Interviewer: The target is the bacterial small ribosomal subunit protein bS16: MAVKIRLQRYGSKKRPFYRLVAADSRNKRDGRYLEIIGTYNPLTEPATVKIDEDKAQRWLAEGAQVTDTVKNLFKNAGITKKVN

The starting minibinder has 85 residues: QSYEGMTRDDAANMLDAVLDIENEFDQDASRYLLELMRVYHRILKADDPRELFREFYELFQRMLRKHPHFRDEILRRVEEKKAQQ

The two are predicted to dock like this:
């Protein structure tokens, strides 16, 4: 299964809020996902990123790719792929 | 349309339309998305976002010119999102 960790917009237009989700990269992204791994709120100062690192590392260890938007969030949060 | 009448809702609809199809992007398209997000978040925090609206609009239009195979789908999604409000 080709899995990609990507952003999914959630919340209202006035208060945008994002989920980080693991999703099958071959599926349409409209609402379908395998697991929620975090949230991103860009309106706080500094922006709030909450990532369940155990979930993130599990997907990364299984070979999940990340979109460039998530890659930036992982870098800023200090999350890198761990090698077993 | 022009950036002079752009609202924060307009920018949100444009960004969401681009984000909806991120899984299909190559590296160059992804760079435009990242810059659009960066400018959008500055728009949300600014007291006077008029110059930021211009930057956002110009980035959006440049992306559509460079990636014409996404253009129709992005514009269709923008219109869908405007109709929800």
């Amino acid at each position: 299964m080709a899995v990609k960790i990507r952003l999914q917009r959630y919340g209202s237009k006035k208060r945008p809020f994002y989920r980080l989700v693991a999703a099958d990269s071959r599926n349409k992204r409209d609402g379908r996902y395998l697991e929620i791994i975090g949230t991103y709120n860009p309106l706080t100062e500094p922006a709030t990123v909450k990532i369940d690192e155990d979930k993130a590392q599990r997907w990364l260890a299984e070979g999940a790719q990340v979109t460039d938007t998530v890659k930036n969030l992982f870098k800023n949060a200090g999350i890198t792929k761990k090698v077993n | 349309q022009s950036y002079e009448g752009m609202t924060r809702d307009d920018a949100a609809n444009m960004l969401d339309a681009v984000l909806d199809i991120e899984n299909e992007f190559d590296q160059d398209a992804s760079r435009y998305l990242l810059e659009l997000m960066r400018v959008y978040h500055r728009i949300l925090k600014a007291d006077d976002p008029r110059e930021l609206f211009r930057e956002f609009y110009e980035l959006f239009q440049r992306m559509l010119r460079k990636h014409p195979h996404f253009r129709d789908e992005i514009l269709r999604r923008v219109e869908e999102k405007k109709a929800q409000q």

Which site are we discussing?

Designer: A surface spanning the target's strand residues Lys4 to Arg9, loops bearing Arg29 and Pro42, and the helix around Thr69. The starting binder has no reliable placement. All structures and binding outcomes here are model predictions, not measurements.

Interviewer: Can p.Ile21Ser with p.His41Leu be regarded as beneficial for engaging the target?

Designer: No, the pair is predicted to be about inconsequential. Leu41, in the binder's second helix, rests against target Pro42, while Ser21, in the first, finds no steady partner. We keep the starting design as our template, the best so far.

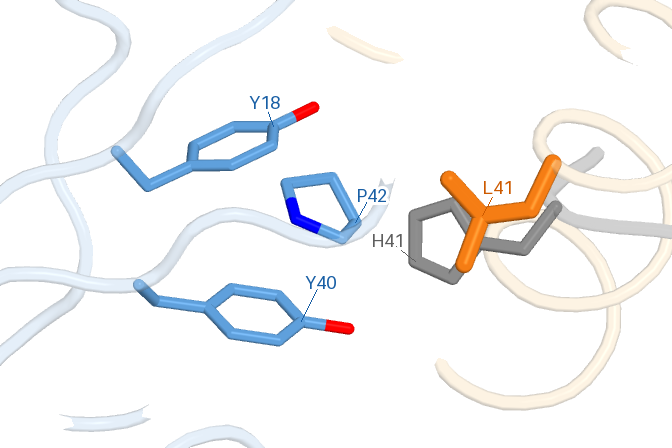
Binder p.His41Leu near target Tyr18, Tyr40 and Pro42, with the old side chain gray, the new one orange and target residues blue. Throughout, dashed lines are the polar contacts of just the one model drawn; the text goes by what most predictions agree on, which may be fewer bonds.

Interviewer: Choose one label for p.Glu22Asp: beneficial, detrimental or neutral.

Designer: Neutral, by prediction. The shorter acid in the first helix only grazes target Thr67, and the template stays.

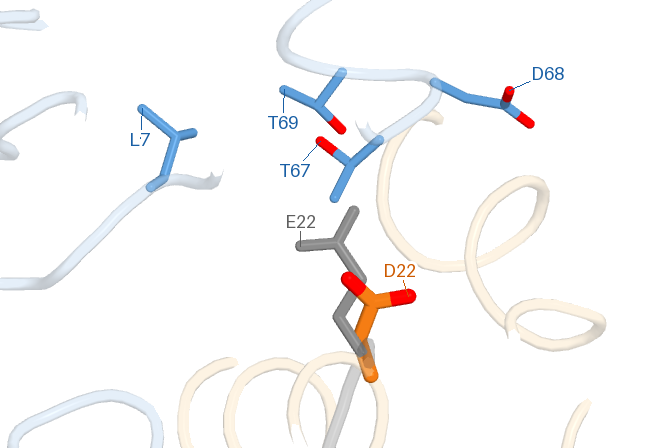
Binder p.Glu22Asp near target Leu7, Thr67, Asp68 and Thr69.

Interviewer: How does the mutant with p.Leu19Trp and p.Asp26Asn stack up against the template?

Designer: It is modelled ahead and becomes the template. Trp19, in the first helix, lies against target Leu7, Gln8, Arg9, Tyr18 and Arg29, whereas loop residue Asn26 only brushes target Lys4 and Val66. A broad indole suits aromatic and arginine neighbours, so it plausibly anchors the binder, though this pair cannot isolate its effect.

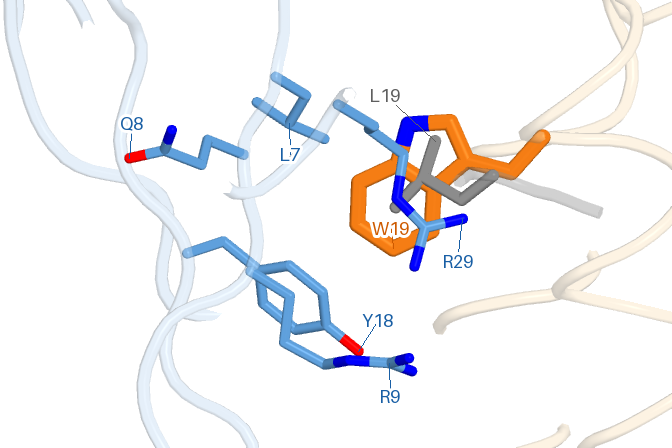
Binder p.Leu19Trp among target Leu7, Gln8, Arg9, Tyr18 and Arg29.

Interviewer: Sort p.Glu22Asp with p.Leu34Val into a bin: stronger, weaker or no change.

Designer: No real change is predicted, so neither is kept. Binder Glu22 touches target Thr67 and hydrogen-bonds to Thr69; Asp22 instead forms a salt bridge with target Arg29. In the second helix, Leu34 meets target Tyr40, Thr69 and Leu73, while the smaller valine meets Asp68 and Thr69. Gains and losses may cancel.

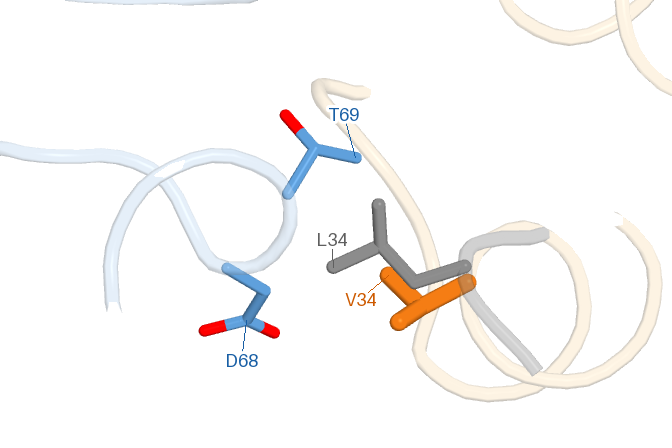
Binder p.Leu34Val near target Asp68 and Thr69, with the old binder overlaid on the new pose.

Interviewer: Is the mutant with p.Asp16Tyr and p.Asp20Tyr a weaker or stronger partner?

Designer: Far weaker, the prediction suggests, with no dependable pose left. In the template's first helix, Asp16 pairs with target Arg9, Lys13 and Arg29, and Asp20 with Arg29. Tyrosines remove that charge matching and add bulk, and either effect could be responsible.

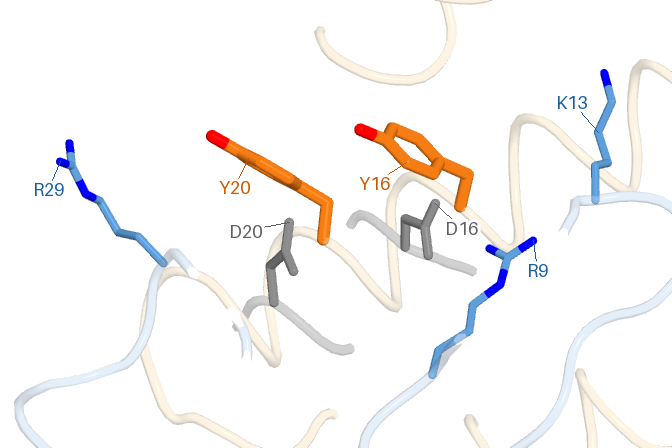
Binder p.Asp16Tyr and p.Asp20Tyr near target Arg9, Lys13 and Arg29.

Interviewer: Do p.Tyr40Arg and p.Leu44Tyr benefit binding?

Designer: No, they are computed to be detrimental. In the second helix, Arg40 keeps tyrosine's hydrogen bond to the target's Lys13 backbone and also touches Lys14. Residue 44 trades target Pro16 for Lys14, and binder His41 loses target Tyr18. Despite new contacts elsewhere, placing positive charge beside lysines may be costly.

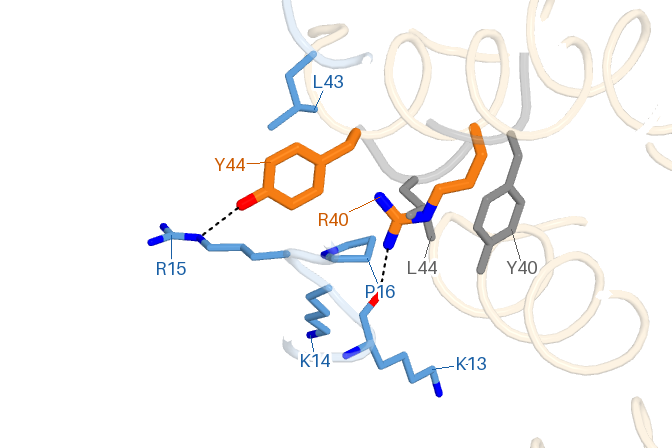
Binder p.Tyr40Arg and p.Leu44Tyr near target Lys13, Lys14, Arg15, Pro16 and Leu43.

Interviewer: Which label fits p.Asn23Glu: beneficial, detrimental or neutral?

Designer: Beneficial in the model, giving a new template. Asn23, in the first helix, touches target Arg29 and makes a backbone hydrogen bond with Lys4. Glu23 still lies against Arg29 and forms salt bridges with it and Arg6, so a longer, negative side chain seems to suit this basic patch. Binder Gln27 also gains contact with target Asp68.

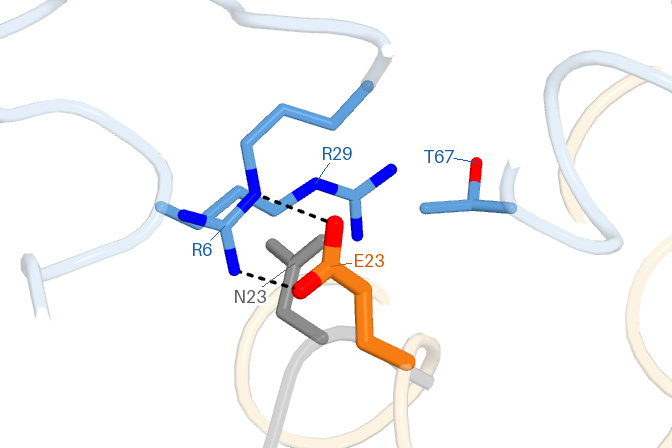
Binder p.Asn23Glu near target Arg6, Arg29 and Thr67.

Interviewer: Where does p.Trp19Ile stand against the template?

Designer: Far behind in predicted binding. Besides its broad packing, binder Trp19 hydrogen-bonds to target Asp30 and, through the backbone, to Arg29. With isoleucine the binder has no settled placement, probably because a small branched side chain replaces neither the ring's surface nor its hydrogen-bond donor.

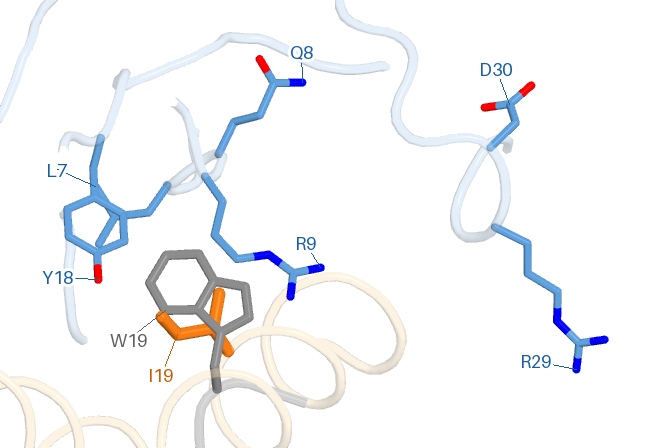
Binder p.Trp19Ile among target Leu7, Gln8, Arg9, Tyr18, Arg29 and Asp30.

Interviewer: Stronger, weaker or no change for p.Asn13Tyr with p.Glu23Trp?

Designer: Much weaker, as modelled. Binder Asn13's hydrogen bond to target Lys13 gives way to a glancing touch. Trp23 spreads over target Lys4, Arg6, Ser25, Arg29 and Thr67 but cannot form glutamate's salt bridges, and binder Trp19 loses target Asp30. Wider packing apparently fails to make up for these losses, though the two mutations share the blame.

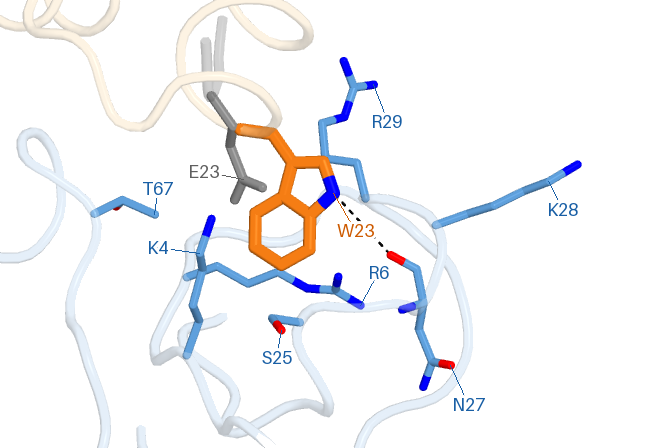
Binder p.Glu23Trp near target Lys4, Arg6, Ser25, Asn27, Arg29 and Thr67.

Interviewer: Does p.Asp16Gln make a weaker or stronger partner?

Designer: Apparently neither, going by the prediction, and Asp16 stays. Its salt bridges to target Arg9 and Lys13 become a hydrogen bond to Arg9, while binder Glu23 swaps its Arg29 bridge for one with target Lys4. Charge at position 16 seems dispensable when a polar contact remains.

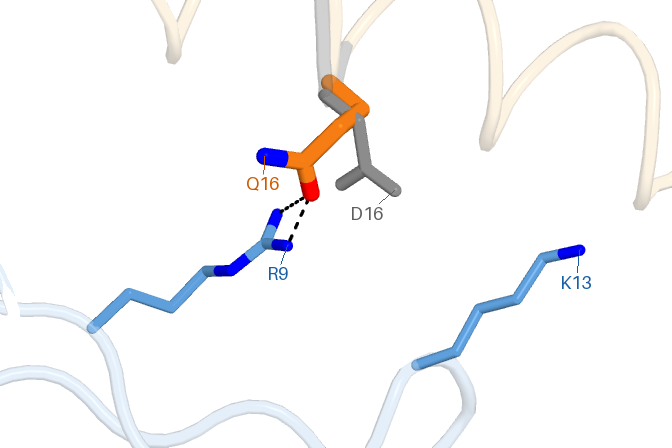
Binder p.Asp16Gln near target Arg9 and Lys13.

Interviewer: Can p.Glu23Asn with p.Leu44Ile be considered beneficial?

Designer: No, the computed effect is detrimental. Binder Asn23 loses the salt bridges to target Arg6 and Arg29, the pose shifts, and binder Glu22 lets go of target Thr69. Ile44 adds target Pro16 and Leu43 to its Lys14 contact. Given glutamate's earlier gain, its removal is the likelier cause.

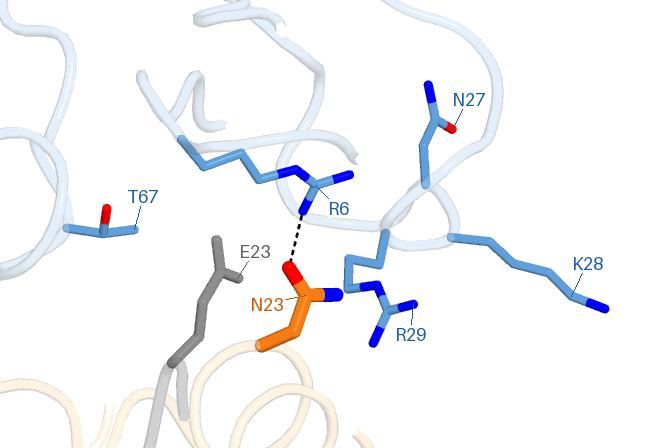
Binder p.Glu23Asn near target Arg6, Asn27, Lys28, Arg29 and Thr67.

Interviewer: Is p.Trp19Leu beneficial, detrimental or neutral?

Designer: Strongly detrimental, by prediction. Of tryptophan's partners, leucine keeps only target Arg29, whose salt bridges move from binder Glu22 and Glu23 to Asp16 and Asp20. This mutation comes alone and, like isoleucine, suggests that hydrophobicity without the large ring is insufficient here.

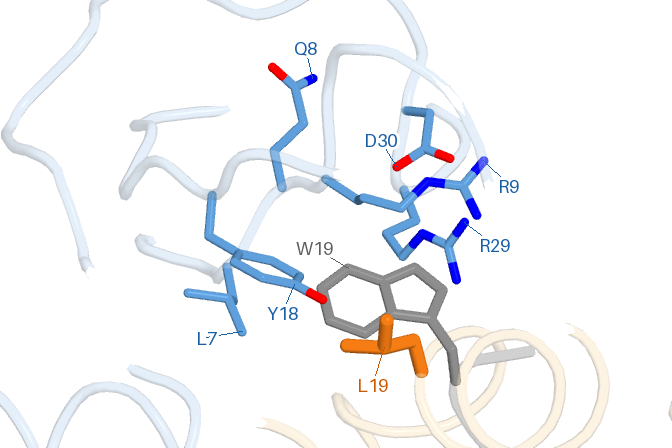
Binder p.Trp19Leu among target Leu7, Gln8, Arg9, Tyr18, Arg29 and Asp30.

Interviewer: How does p.Arg38Asn with p.Lys45Val compare with the template?

Designer: It is predicted to fall behind. In the binder's second helix, Arg38 forms a salt bridge with target Glu45, whereas the short, neutral asparagine merely skims target Pro42. Binder Lys45 leans on target Leu43, which valine scarcely reaches. Both positions may need length, but their effects are not separated.

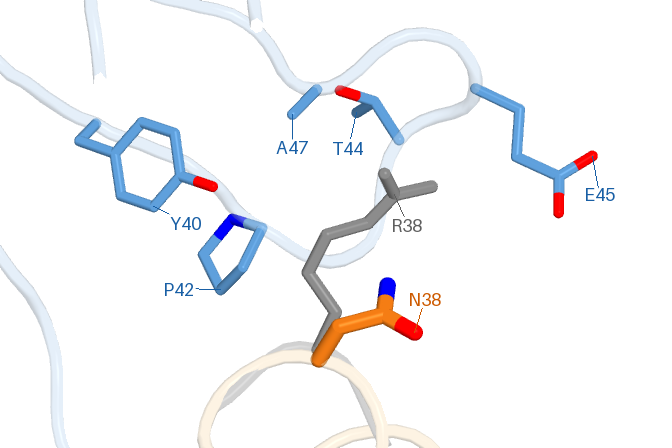
Binder p.Arg38Asn near target Tyr40, Pro42, Thr44, Glu45 and Ala47.

Interviewer: Which bin takes p.Asn26Asp with p.Lys45Glu: stronger, weaker or no change?

Designer: Stronger in the model, and both enter the template. The local contacts do not explain it: binder residue 26 still grazes target Asp68, and binder residue 45 still rests on Leu43. Elsewhere, binder Glu23 trades its Arg29 bridge for target Lys4, and binder Ser30 gains a hydrogen bond to target Thr69. Added negative charge may suit this generally basic target.

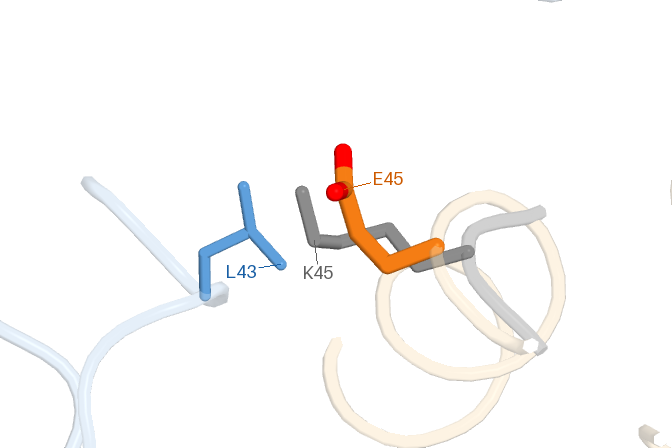
Binder p.Lys45Glu beside target Leu43.

Interviewer: Is the mutant with p.Asp26Asn and p.Gln27Ala a weaker or stronger partner?

Designer: Far weaker, it appears from the prediction. Gln27, opening the binder's second helix, lies against target Asp68, Lys71 and Asn72 and hydrogen-bonds to Asn72; alanine retains only a backbone bond. Binder Arg42 also loses its bridge to target Glu45. Residue 26 stays peripheral, so I suspect the missing glutamine, without being able to isolate it.

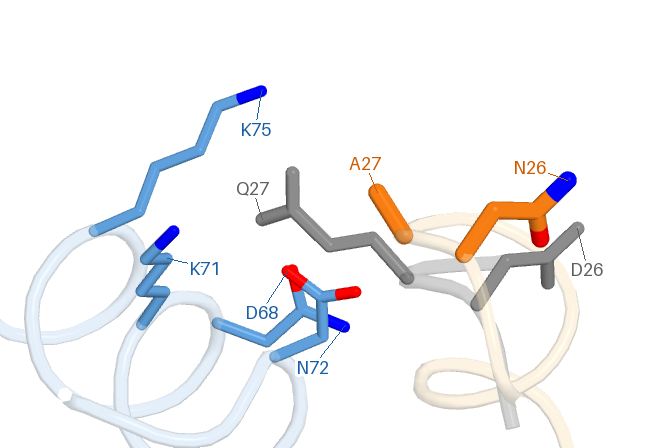
Binder p.Asp26Asn and p.Gln27Ala near target Asp68, Lys71, Asn72 and Lys75.

Interviewer: Can p.Leu33Ile be regarded as beneficial?

Designer: No, it is modelled as detrimental. Either side chain in the second helix hardly touches target Thr69, and contacts are gained elsewhere, so the interface offers no explanation. Isoleucine's branching near the backbone may suit the helix less well.

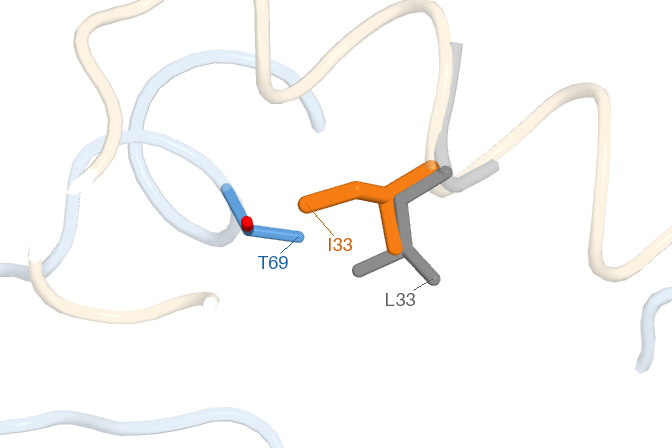
Binder p.Leu33Ile near target Thr69.

Interviewer: Which design is best overall?

Designer: The one carrying p.Leu19Trp, p.Asn23Glu and p.Lys45Glu, with position 26 back at its original aspartate. It is predicted to bind far better than the start, through a confidently modelled interface.

Its sequence is: QSYEGMTRDDAANMLDAVWDIEEEFDQDASRYLLELMRVYHRILEADDPRELFREFYELFQRMLRKHPHFRDEILRRVEEKKAQQ

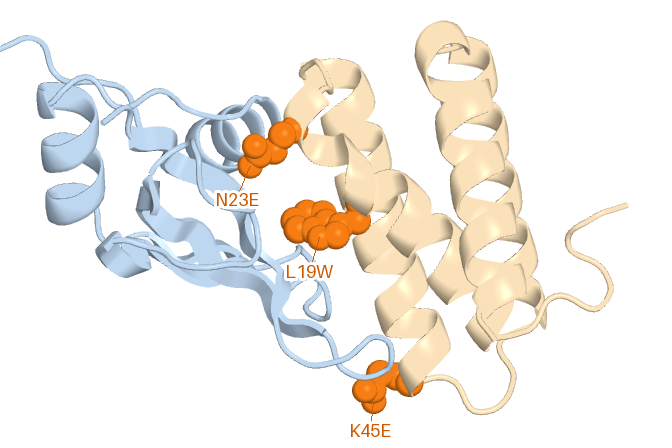
The final complex, with the target pale blue, the binder pale orange and side chains differing from the start as orange spheres.

Interviewer: So what does this target want from a binder?

Designer: The predictions most clearly favor tryptophan at binder position 19, covering target Leu7 to Arg9 and Arg29, and glutamate at 23, facing target Lys4 and Arg6. Around these, the modelled interface uses a polar residue at 16 for target Arg9, an acid at 22 for Arg29, and glutamine at 27 for Asn72. Along the second helix, binder Leu34, Met37 and His41 cover the target's hydrophobic and aromatic side chains, while binder Arg38 and Arg42 pair with target Glu45. Acids at binder positions 26 and 45 are favored together.

The predictions argue against smaller aliphatic residues at 19 and isoleucine at 33. On evidence from paired mutations, they also discourage bulky aromatics in place of the first helix's acids, arginine at 40 with tyrosine at 44, and shortening the side chains at 27, 38 and 45.